Nanobody variants against a Streptomyces pyridoxamine 5'-phosphate oxidase family protein

The target was a pyridoxamine 5'-phosphate oxidase family protein from Streptomyces, possibly a single domain of it. The site comprised a helix, the loops on either side and part of a neighbouring strand.

Target sequence: MSRATAELPASTRAFLTRPYPATFTTLRRDGTPHVTPVRFTFDASTGLARVTTRAKARKARNVAAGGPADRVALCQADGFRWVTIEGRATVTDDPARLAEAVRRYIVRYRAAPPASLDLVVVEIAVDHVLSLNL

The binder was a nanobody (VHH) of 121 residues, with this starting sequence: QVQLVESGGGLVQPGGSLRLSCAASGFTGGVLLQTWVRQAPGKGPEWIATIFKDGEIFYADSTKGRFTISRDNAKNTLYLQMTSLKPEDTALYYCARFVTDPDTTTVKVYRGPGTQVTVSS

The two are predicted to dock like this:
Amino acid sequence: MSRATAELPASTRAFLTRPYPATFTTLRRDGTPHVTPVRFTFDASTGLARVTTRAKARKARNVAAGGPADRVALCQADGFRWVTIEGRATVTDDPARLAEAVRRYIVRYRAAPPASLDLVVVEIAVDHVLSLNL
Amino acid sequence: QVQLVESGGGLVQPGGSLRLSCAASGFTGGVLLQTWVRQAPGKGPEWIATIFKDGEIFYADSTKGRFTISRDNAKNTLYLQMTSLKPEDTALYYCARFVTDPDTTTVKVYRGPGTQVTVSS
Repeated sequence: MSRATAELPASTRAFLTRPYPATFTTLRRDGTPHVTPVRFTFDASTGLARVTTRAKARKARNVAAGGPADRVALCQADGFRWVTIEGRATVTDDPARLAEAVRRYIVRYRAAPPASLDLVVVEIAVDHVLSLNL
Repeated sequence: QVQLVESGGGLVQPGGSLRLSCAASGFTGGVLLQTWVRQAPGKGPEWIATIFKDGEIFYADSTKGRFTISRDNAKNTLYLQMTSLKPEDTALYYCARFVTDPDTTTVKVYRGPGTQVTVSS
């Protein structure tokens, strides 16, 4: 468990459980940003955030190309209240880790991820949290 | 050839009951989870219920207490028991299955074509 995520304020943890989408930023090979809205989950006890996506999606390919050292960010905003979480990301298609991601998605969003072929999960080891107006 | 085929839909009066089935065939990989989704005309898909490989079950709030997901692994069939049906339950109901592909080790999602449920006087 990351020390940074284990010490998050209660208001920050509560905000991260609300079923809002976030912007997800990854870097292309040339260093330019790719930003799209995603749904995600965050587990404060392990410091792990999860984004389910298609294996061929740009966000998944950006993370896969950079390997475990690639840094990413998720920003969840509600008006002037926001949290940004940052960390290193990996992509996995491991069945157990994918099932875990889908379970957490269902709990947070009261919906299953859209059906598609070749689903993967982007796992983010969160090491930095920024917030305002929480 | 993998296949999911739903059945059991039809026309029913408000307050009635239906049992939907989703028969699976041709799957060789491990099943991670199975789910029911419905889609009413002009609306987006609405998740109803999920059962995981280990038997853990989740329900949508809109149908909680009225709908029950279950499975028979020996028959490779998923069920949705619907009771106390309301006109707003009118929709195309389909199942989906998350499955490990034994050849590529990836997880794939399959859905059936659906079965129509119409709740009307």

Numbering is sequential along each chain and follows no antibody scheme. Every structure was modelled, and every binding verdict was a prediction from those models, not a measurement. Each variant was built on and compared with the best design so far, called the working design.

The first mutation, F52E, replaced the binder's CDR2 residue Phe52, which rested against Val102, Arg103 and Ile106 on the target helix. Under F52E, predicted affinity went down. The variant could not be placed reliably on the target. A carboxylate was probably a poor cover for this largely nonpolar patch, even with an arginine nearby.

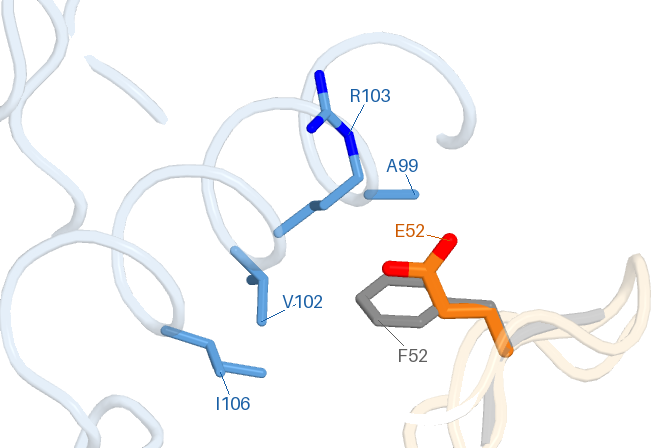
F52E laid onto the earlier pose, with the old side chain in gray, the new one in orange and target Ala99, Val102, Arg103 and Ile106 in blue. These views use one predicted model apiece and draw its polar contacts as dashes; the discussion ignores those that don't recur across predictions.

F52D put a shorter acid in place of the same helix-facing ring. With this mutation, affinity was expected to decrease. No dependable pose emerged, and aspartate presumably brought the same cost of burying a charge, with less reach.

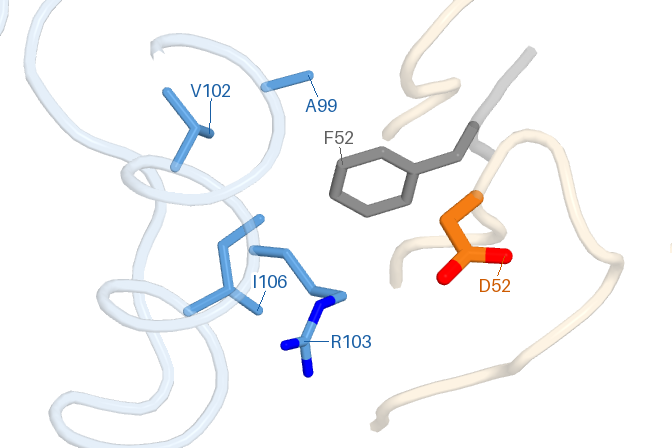
F52D beside target Ala99, Val102, Arg103 and Ile106.

F52L exchanged the ring over target Val102, Arg103 and Ile106 for a branched aliphatic side chain. Relative to the working design, it was predicted to be detrimental to binding. The binder's placement was uncertain, suggesting that hydrophobicity alone could not substitute for a flat aromatic face.

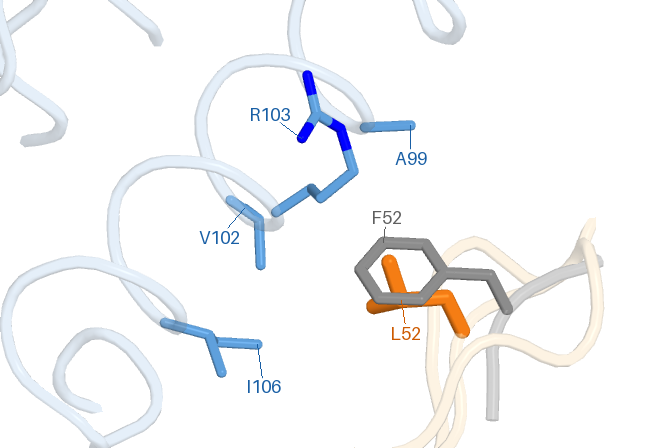
F52L beside target Ala99, Val102, Arg103 and Ile106.

L32Y+F52L combined that leucine with a change in CDR1, where binder Leu32 had leaned on target Pro95. This binder underperformed the working design in the predictions. It had no convincing pose, and since F52L had lost ground alone, the tyrosine's effect remained unknown.

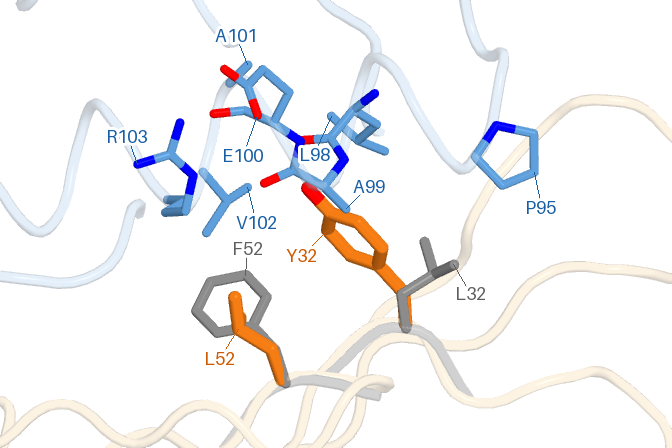
L32Y+F52L laid onto the earlier pose, near target Pro95, Leu98, Ala99, Val102 and Arg103.

L33H altered the next CDR1 residue, Leu33, which touched target Val102. When the variant was compared with the working design, its computed binding was judged worse. The model did not settle on a complex, possibly because a polar imidazole suited the valine surface poorly.

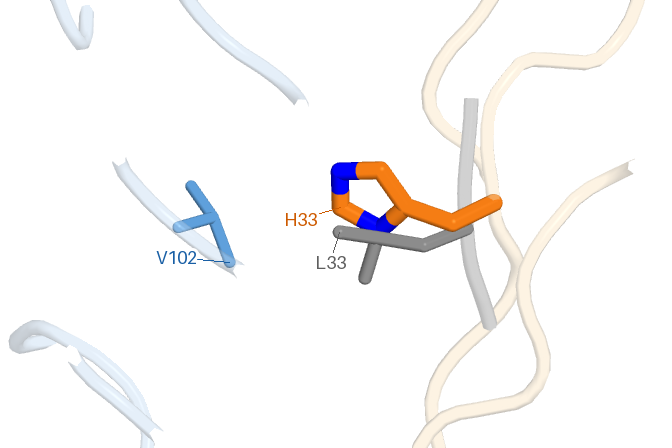
L33H beside target Val102.

F52W enlarged the binder ring that lay against target Val102, Arg103 and Ile106. The mutation weakened predicted binding. No trustworthy contacts could be read, but together with the leucine result, this implied that the patch favored the particular size and shape of phenylalanine.

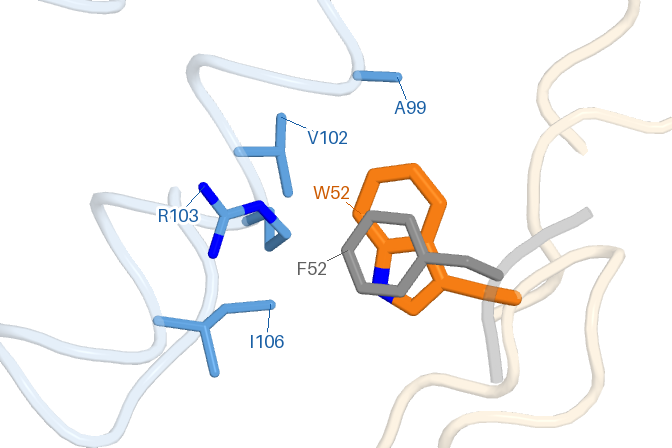
F52W beside target Ala99, Val102, Arg103 and Ile106.

F52Q+K108R replaced the same ring with an amide and changed CDR3 Lys108, which formed a salt bridge with target Asp118. Under this pair, modelled affinity fell. The pose was unresolved. Arginine kept the charge, so losing the ring seemed the likelier cause, though the mutations were not separated.

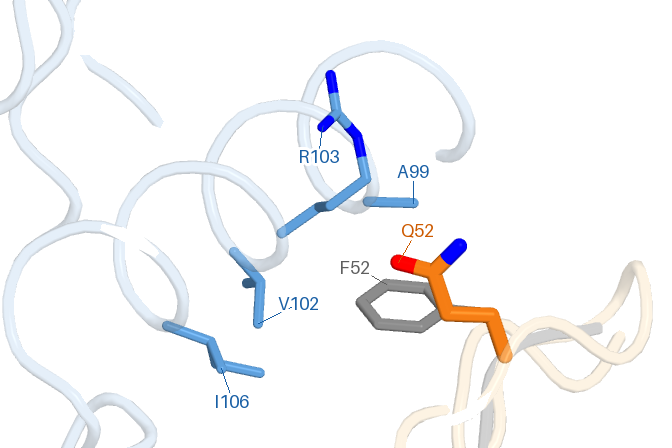
F52Q laid onto the earlier pose, beside target Ala99, Val102, Arg103 and Ile106.

T105S removed a methyl group from CDR3 Thr105, which only grazed target Asp93. With this change, affinity was expected to stay about the same, and the working design was kept. Serine brushed target Asp93 and Pro95, so the methyl apparently mattered little.

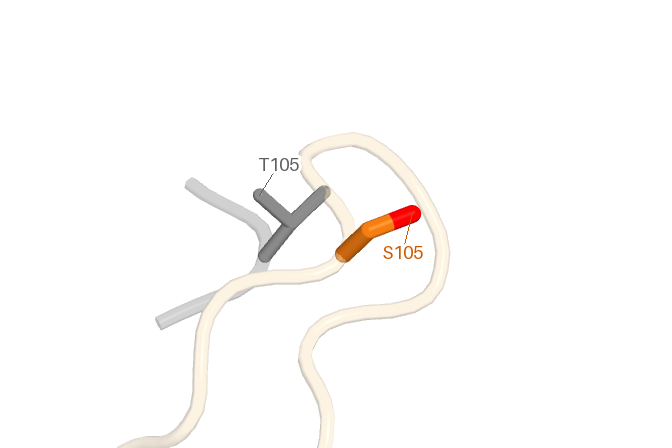
T105S, with no target residue close enough to be drawn.

F52L+K53Q changed both the helix-facing Phe52 and its CDR2 neighbour Lys53, which had no lasting contact with the target. The pair was predicted to be unfavorable for binding relative to the working design. Placement was again unreliable, with no sign that glutamine made up for the missing ring.

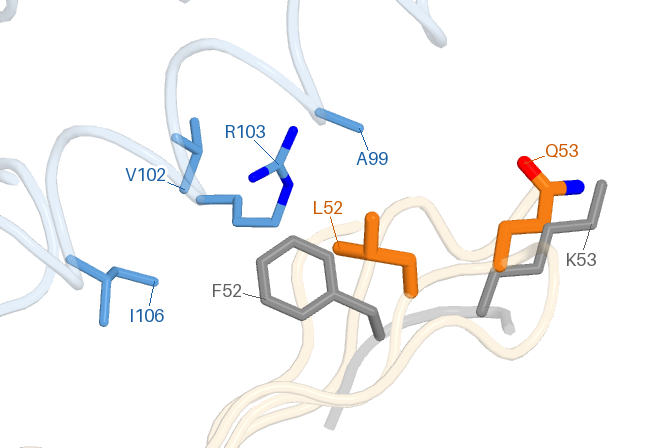
F52L+K53Q beside target Ala99, Val102, Arg103 and Ile106.

L33F placed a phenyl ring where binder Leu33 met target Val102. This binder was predicted to outbind the working design and took its place. Phe33 still lay against Val102, while binder Phe98 gained contact with target Ala115 and binder Lys108 lost its salt bridge to target Asp118. A larger nonpolar side chain probably filled the space better, without histidine's polarity.

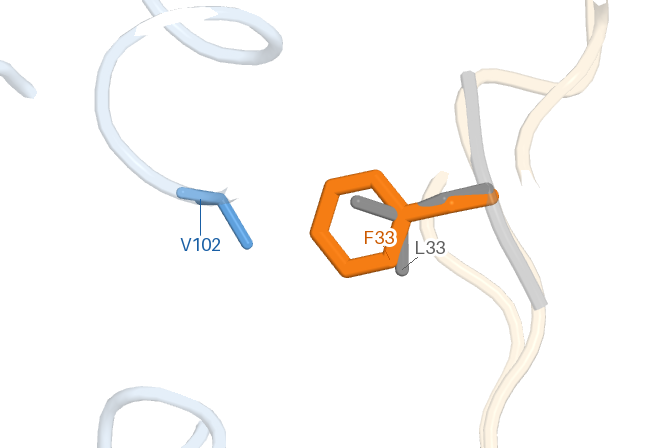
L33F beside target Val102.

T105G+T106G removed the side chains of adjacent CDR3 threonines, each in marginal contact with target Asp93. Set against the working design, the variant's computed binding was judged far better, and both mutations were carried forward. The glycines only skimmed target Asp93 and Pro95, but binder Phe33 gained target Ala99. A less bulky, more flexible loop may have let the binder seat more closely, although neither glycine could be credited alone.

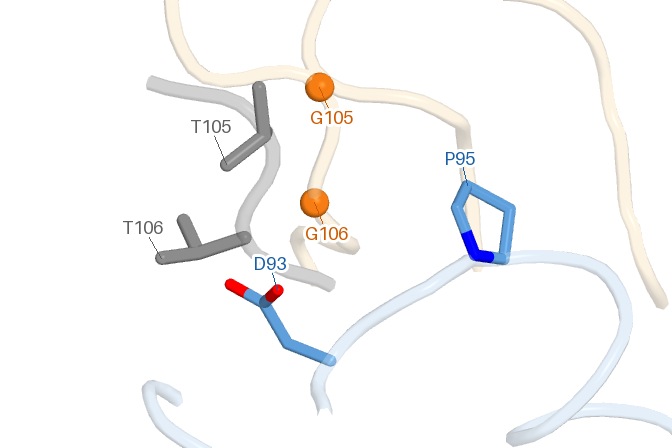
T105G+T106G beside target Asp93 and Pro95.

F33W+V107Y enlarged binder Phe33, by then against target Leu98, Ala99 and Val102, and CDR3 Val107, which touched target Pro95 and Leu98. Together the mutations weakened predicted binding. Trp33 kept the same partners. Tyr107 left Pro95, lay against target Asp93, Leu98 and Leu119, and hydrogen-bonded to the Leu119 backbone. These contacts did not explain the decline, though crowding was possible.

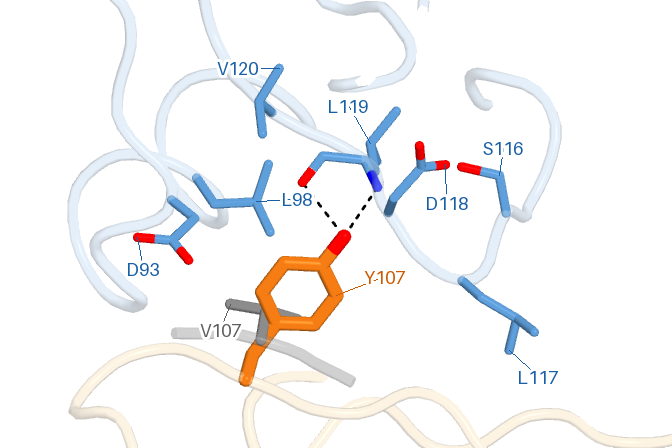
V107Y among target Asp93, Leu98 and Ser116 through Val120.

V107T swapped a methyl for a hydroxyl on binder Val107, next to target Pro95 and Leu98. Under V107T, predicted affinity went up, and the variant became the working design. Thr107 stayed against Leu98 and hydrogen-bonded to target Asp93, backbone to backbone and from each residue's side chain to the other's backbone. Binder Phe98 also regained target Leu119. Threonine probably anchored the loop while preserving valine's compact shape.

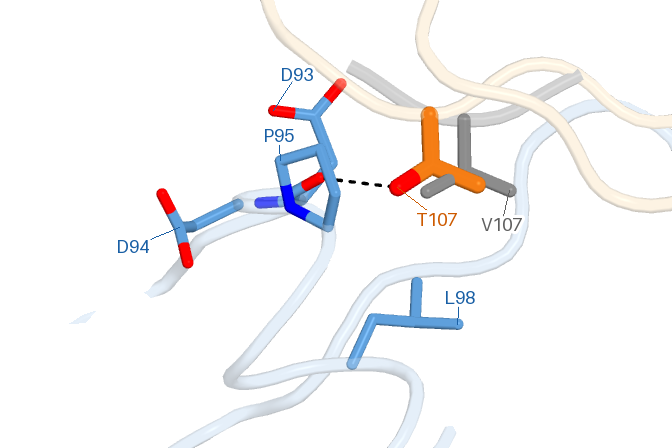
V107T beside target Asp93, Asp94, Pro95 and Leu98.

F52L+G106N changed binder Phe52, now spanning target Ala99, Val102, Arg103 and Ile106, and binder Gly106, which lightly touched target Asp93 and Pro95. With both mutations, affinity was expected to decrease sharply. Leu52 retained only Arg103, and Asn106 grazed Asp93. Binder Phe33 shifted from target Leu98 and Ala99 toward Leu119, and binder Thr100 lost target Pro95. New contacts elsewhere apparently did not offset the poorer coverage of the helix.

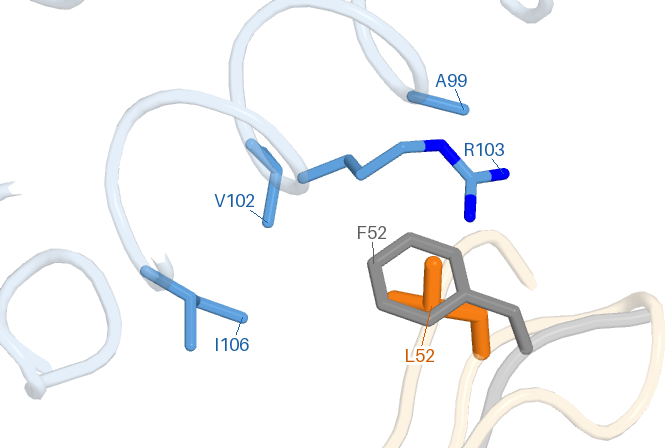
F52L beside target Ala99, Val102, Arg103 and Ile106.

G106S+V109T added hydroxyls in CDR3, at Gly106 near target Asp93 and Pro95, and at Val109, which just reached target Ser116 and Leu117. The pair was predicted to be strongly detrimental relative to the working design. Ser106 brushed Asp93, while Thr109 pressed against Ser116 and hydrogen-bonded to its backbone. Binder Phe33 lost target Leu98 and Ala99, and binder Thr107 lost its backbone pairing with Asp93, suggesting that the binder had shifted.

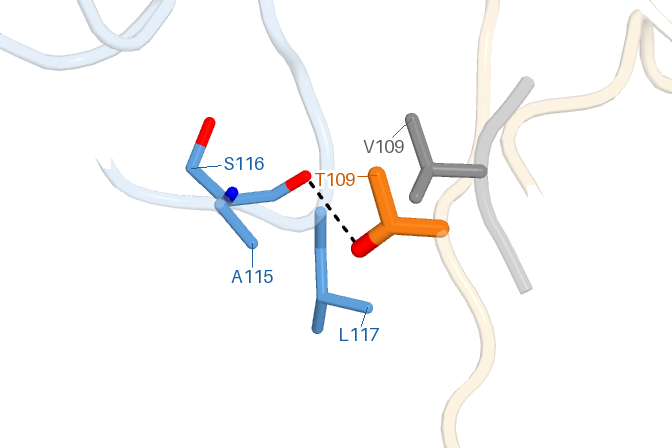
V109T beside target Ala115, Ser116 and Leu117.

V109T alone changed the binder valine at the edge of target Ser116 and Leu117. This binder fell far short of the working design in predicted affinity. Thr109 made the same bond to Ser116, while binder Phe33 lost target Leu98, and binder Thr107 gained target Pro95 but lost its bonds to the Asp93 backbone. V109T thus sufficed for a large decline, perhaps because its new bond drew CDR3 away from a better anchor.

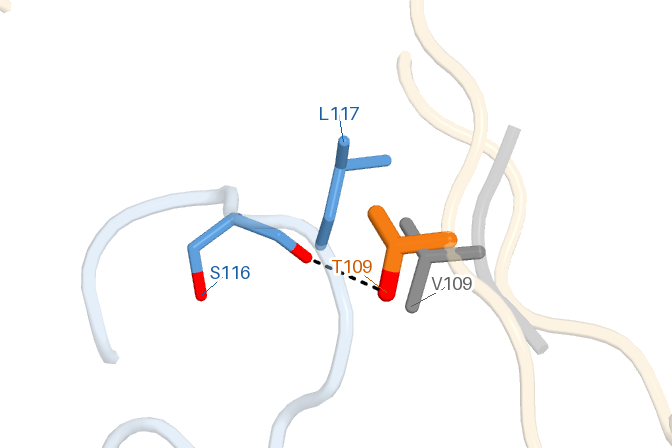
V109T beside target Ser116 and Leu117.

L32P+F52L altered binder Leu32, on target Pro95, along with binder Phe52 farther along the target helix. Compared with the working design, its modelled binding was judged far worse. The binder adopted a different pose, in which Pro32 had no stable contact and Leu52 touched only target Ile106. Trimming both contacts, with proline also constraining CDR1, probably undermined the original fit.

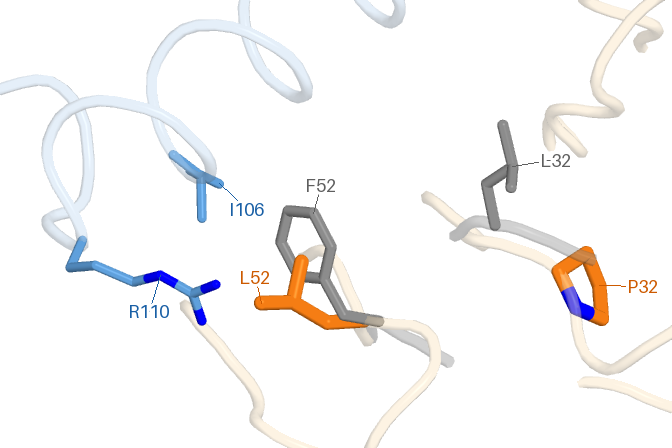
L32P+F52L, with the old binder laid onto the new pose, beside target Ile106 and Arg110.

F33W+G105F enlarged binder Phe33, against target Leu98, Ala99 and Val102, and binder Gly105, which scarcely met target Pro95. The mutations left predicted binding about as it was and were not retained. Trp33 added target Leu119, and Phe105 reached target Ala55, Val91, Thr92, Asp93 and Val120. The extra packing may have been offset by lost loop flexibility, but the separate effects were unknown.

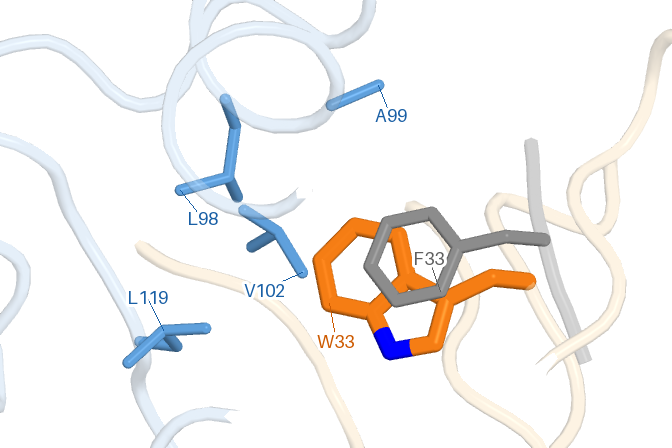
F33W beside target Leu98, Ala99, Val102 and Leu119.

The best design overall carried L33F+T105G+T106G+V107T and was predicted to bind far better than the start. Its sequence was: QVQLVESGGGLVQPGGSLRLSCAASGFTGGVLFQTWVRQAPGKGPEWIATIFKDGEIFYADSTKGRFTISRDNAKNTLYLQMTSLKPEDTALYYCARFVTDPDTGGTKVYRGPGTQVTVSS

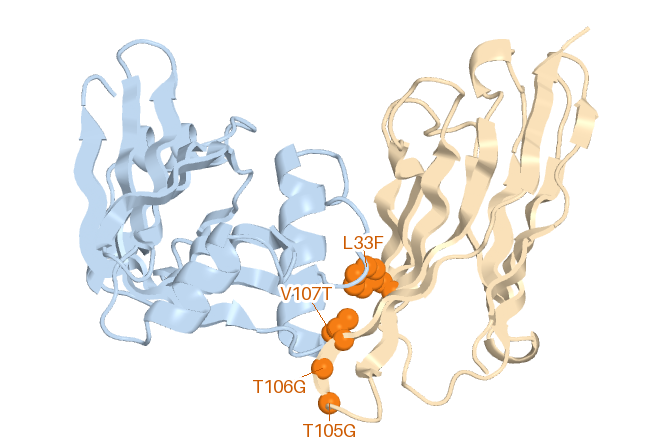
The final complex, with the target in pale blue, the binder in pale orange and the side chains that differ from the start as orange spheres.

The predictions favored a binder that covered the target helix with closely fitting nonpolar groups. Binder Phe33 lay over target Leu98, Ala99 and Val102, and binder Phe52 over target Ala99, Val102, Arg103 and Ile106. Around them, binder Leu32 and Thr100 met target Pro95, binder Trp47 and Phe58 met target Ile106, and binder Phe98 met target Ala115 and Leu119. Salt bridges linked binder Asp54 and Glu56 to target Arg103, and binder Asp61 to target Arg110, although those acids were never varied.

In CDR3, the predictions favored glycines at 105 and 106, a threonine at 107 bonded to target Asp93, and valine at 109. They disfavored every replacement tried for binder Phe52, histidine at 33 and threonine at 109, and combinations adding aromatic bulk at 33 and in CDR3 brought no gain. The modelled preference was for preserving the helix packing and the bonds to target Asp93, and against any new contact made at their expense.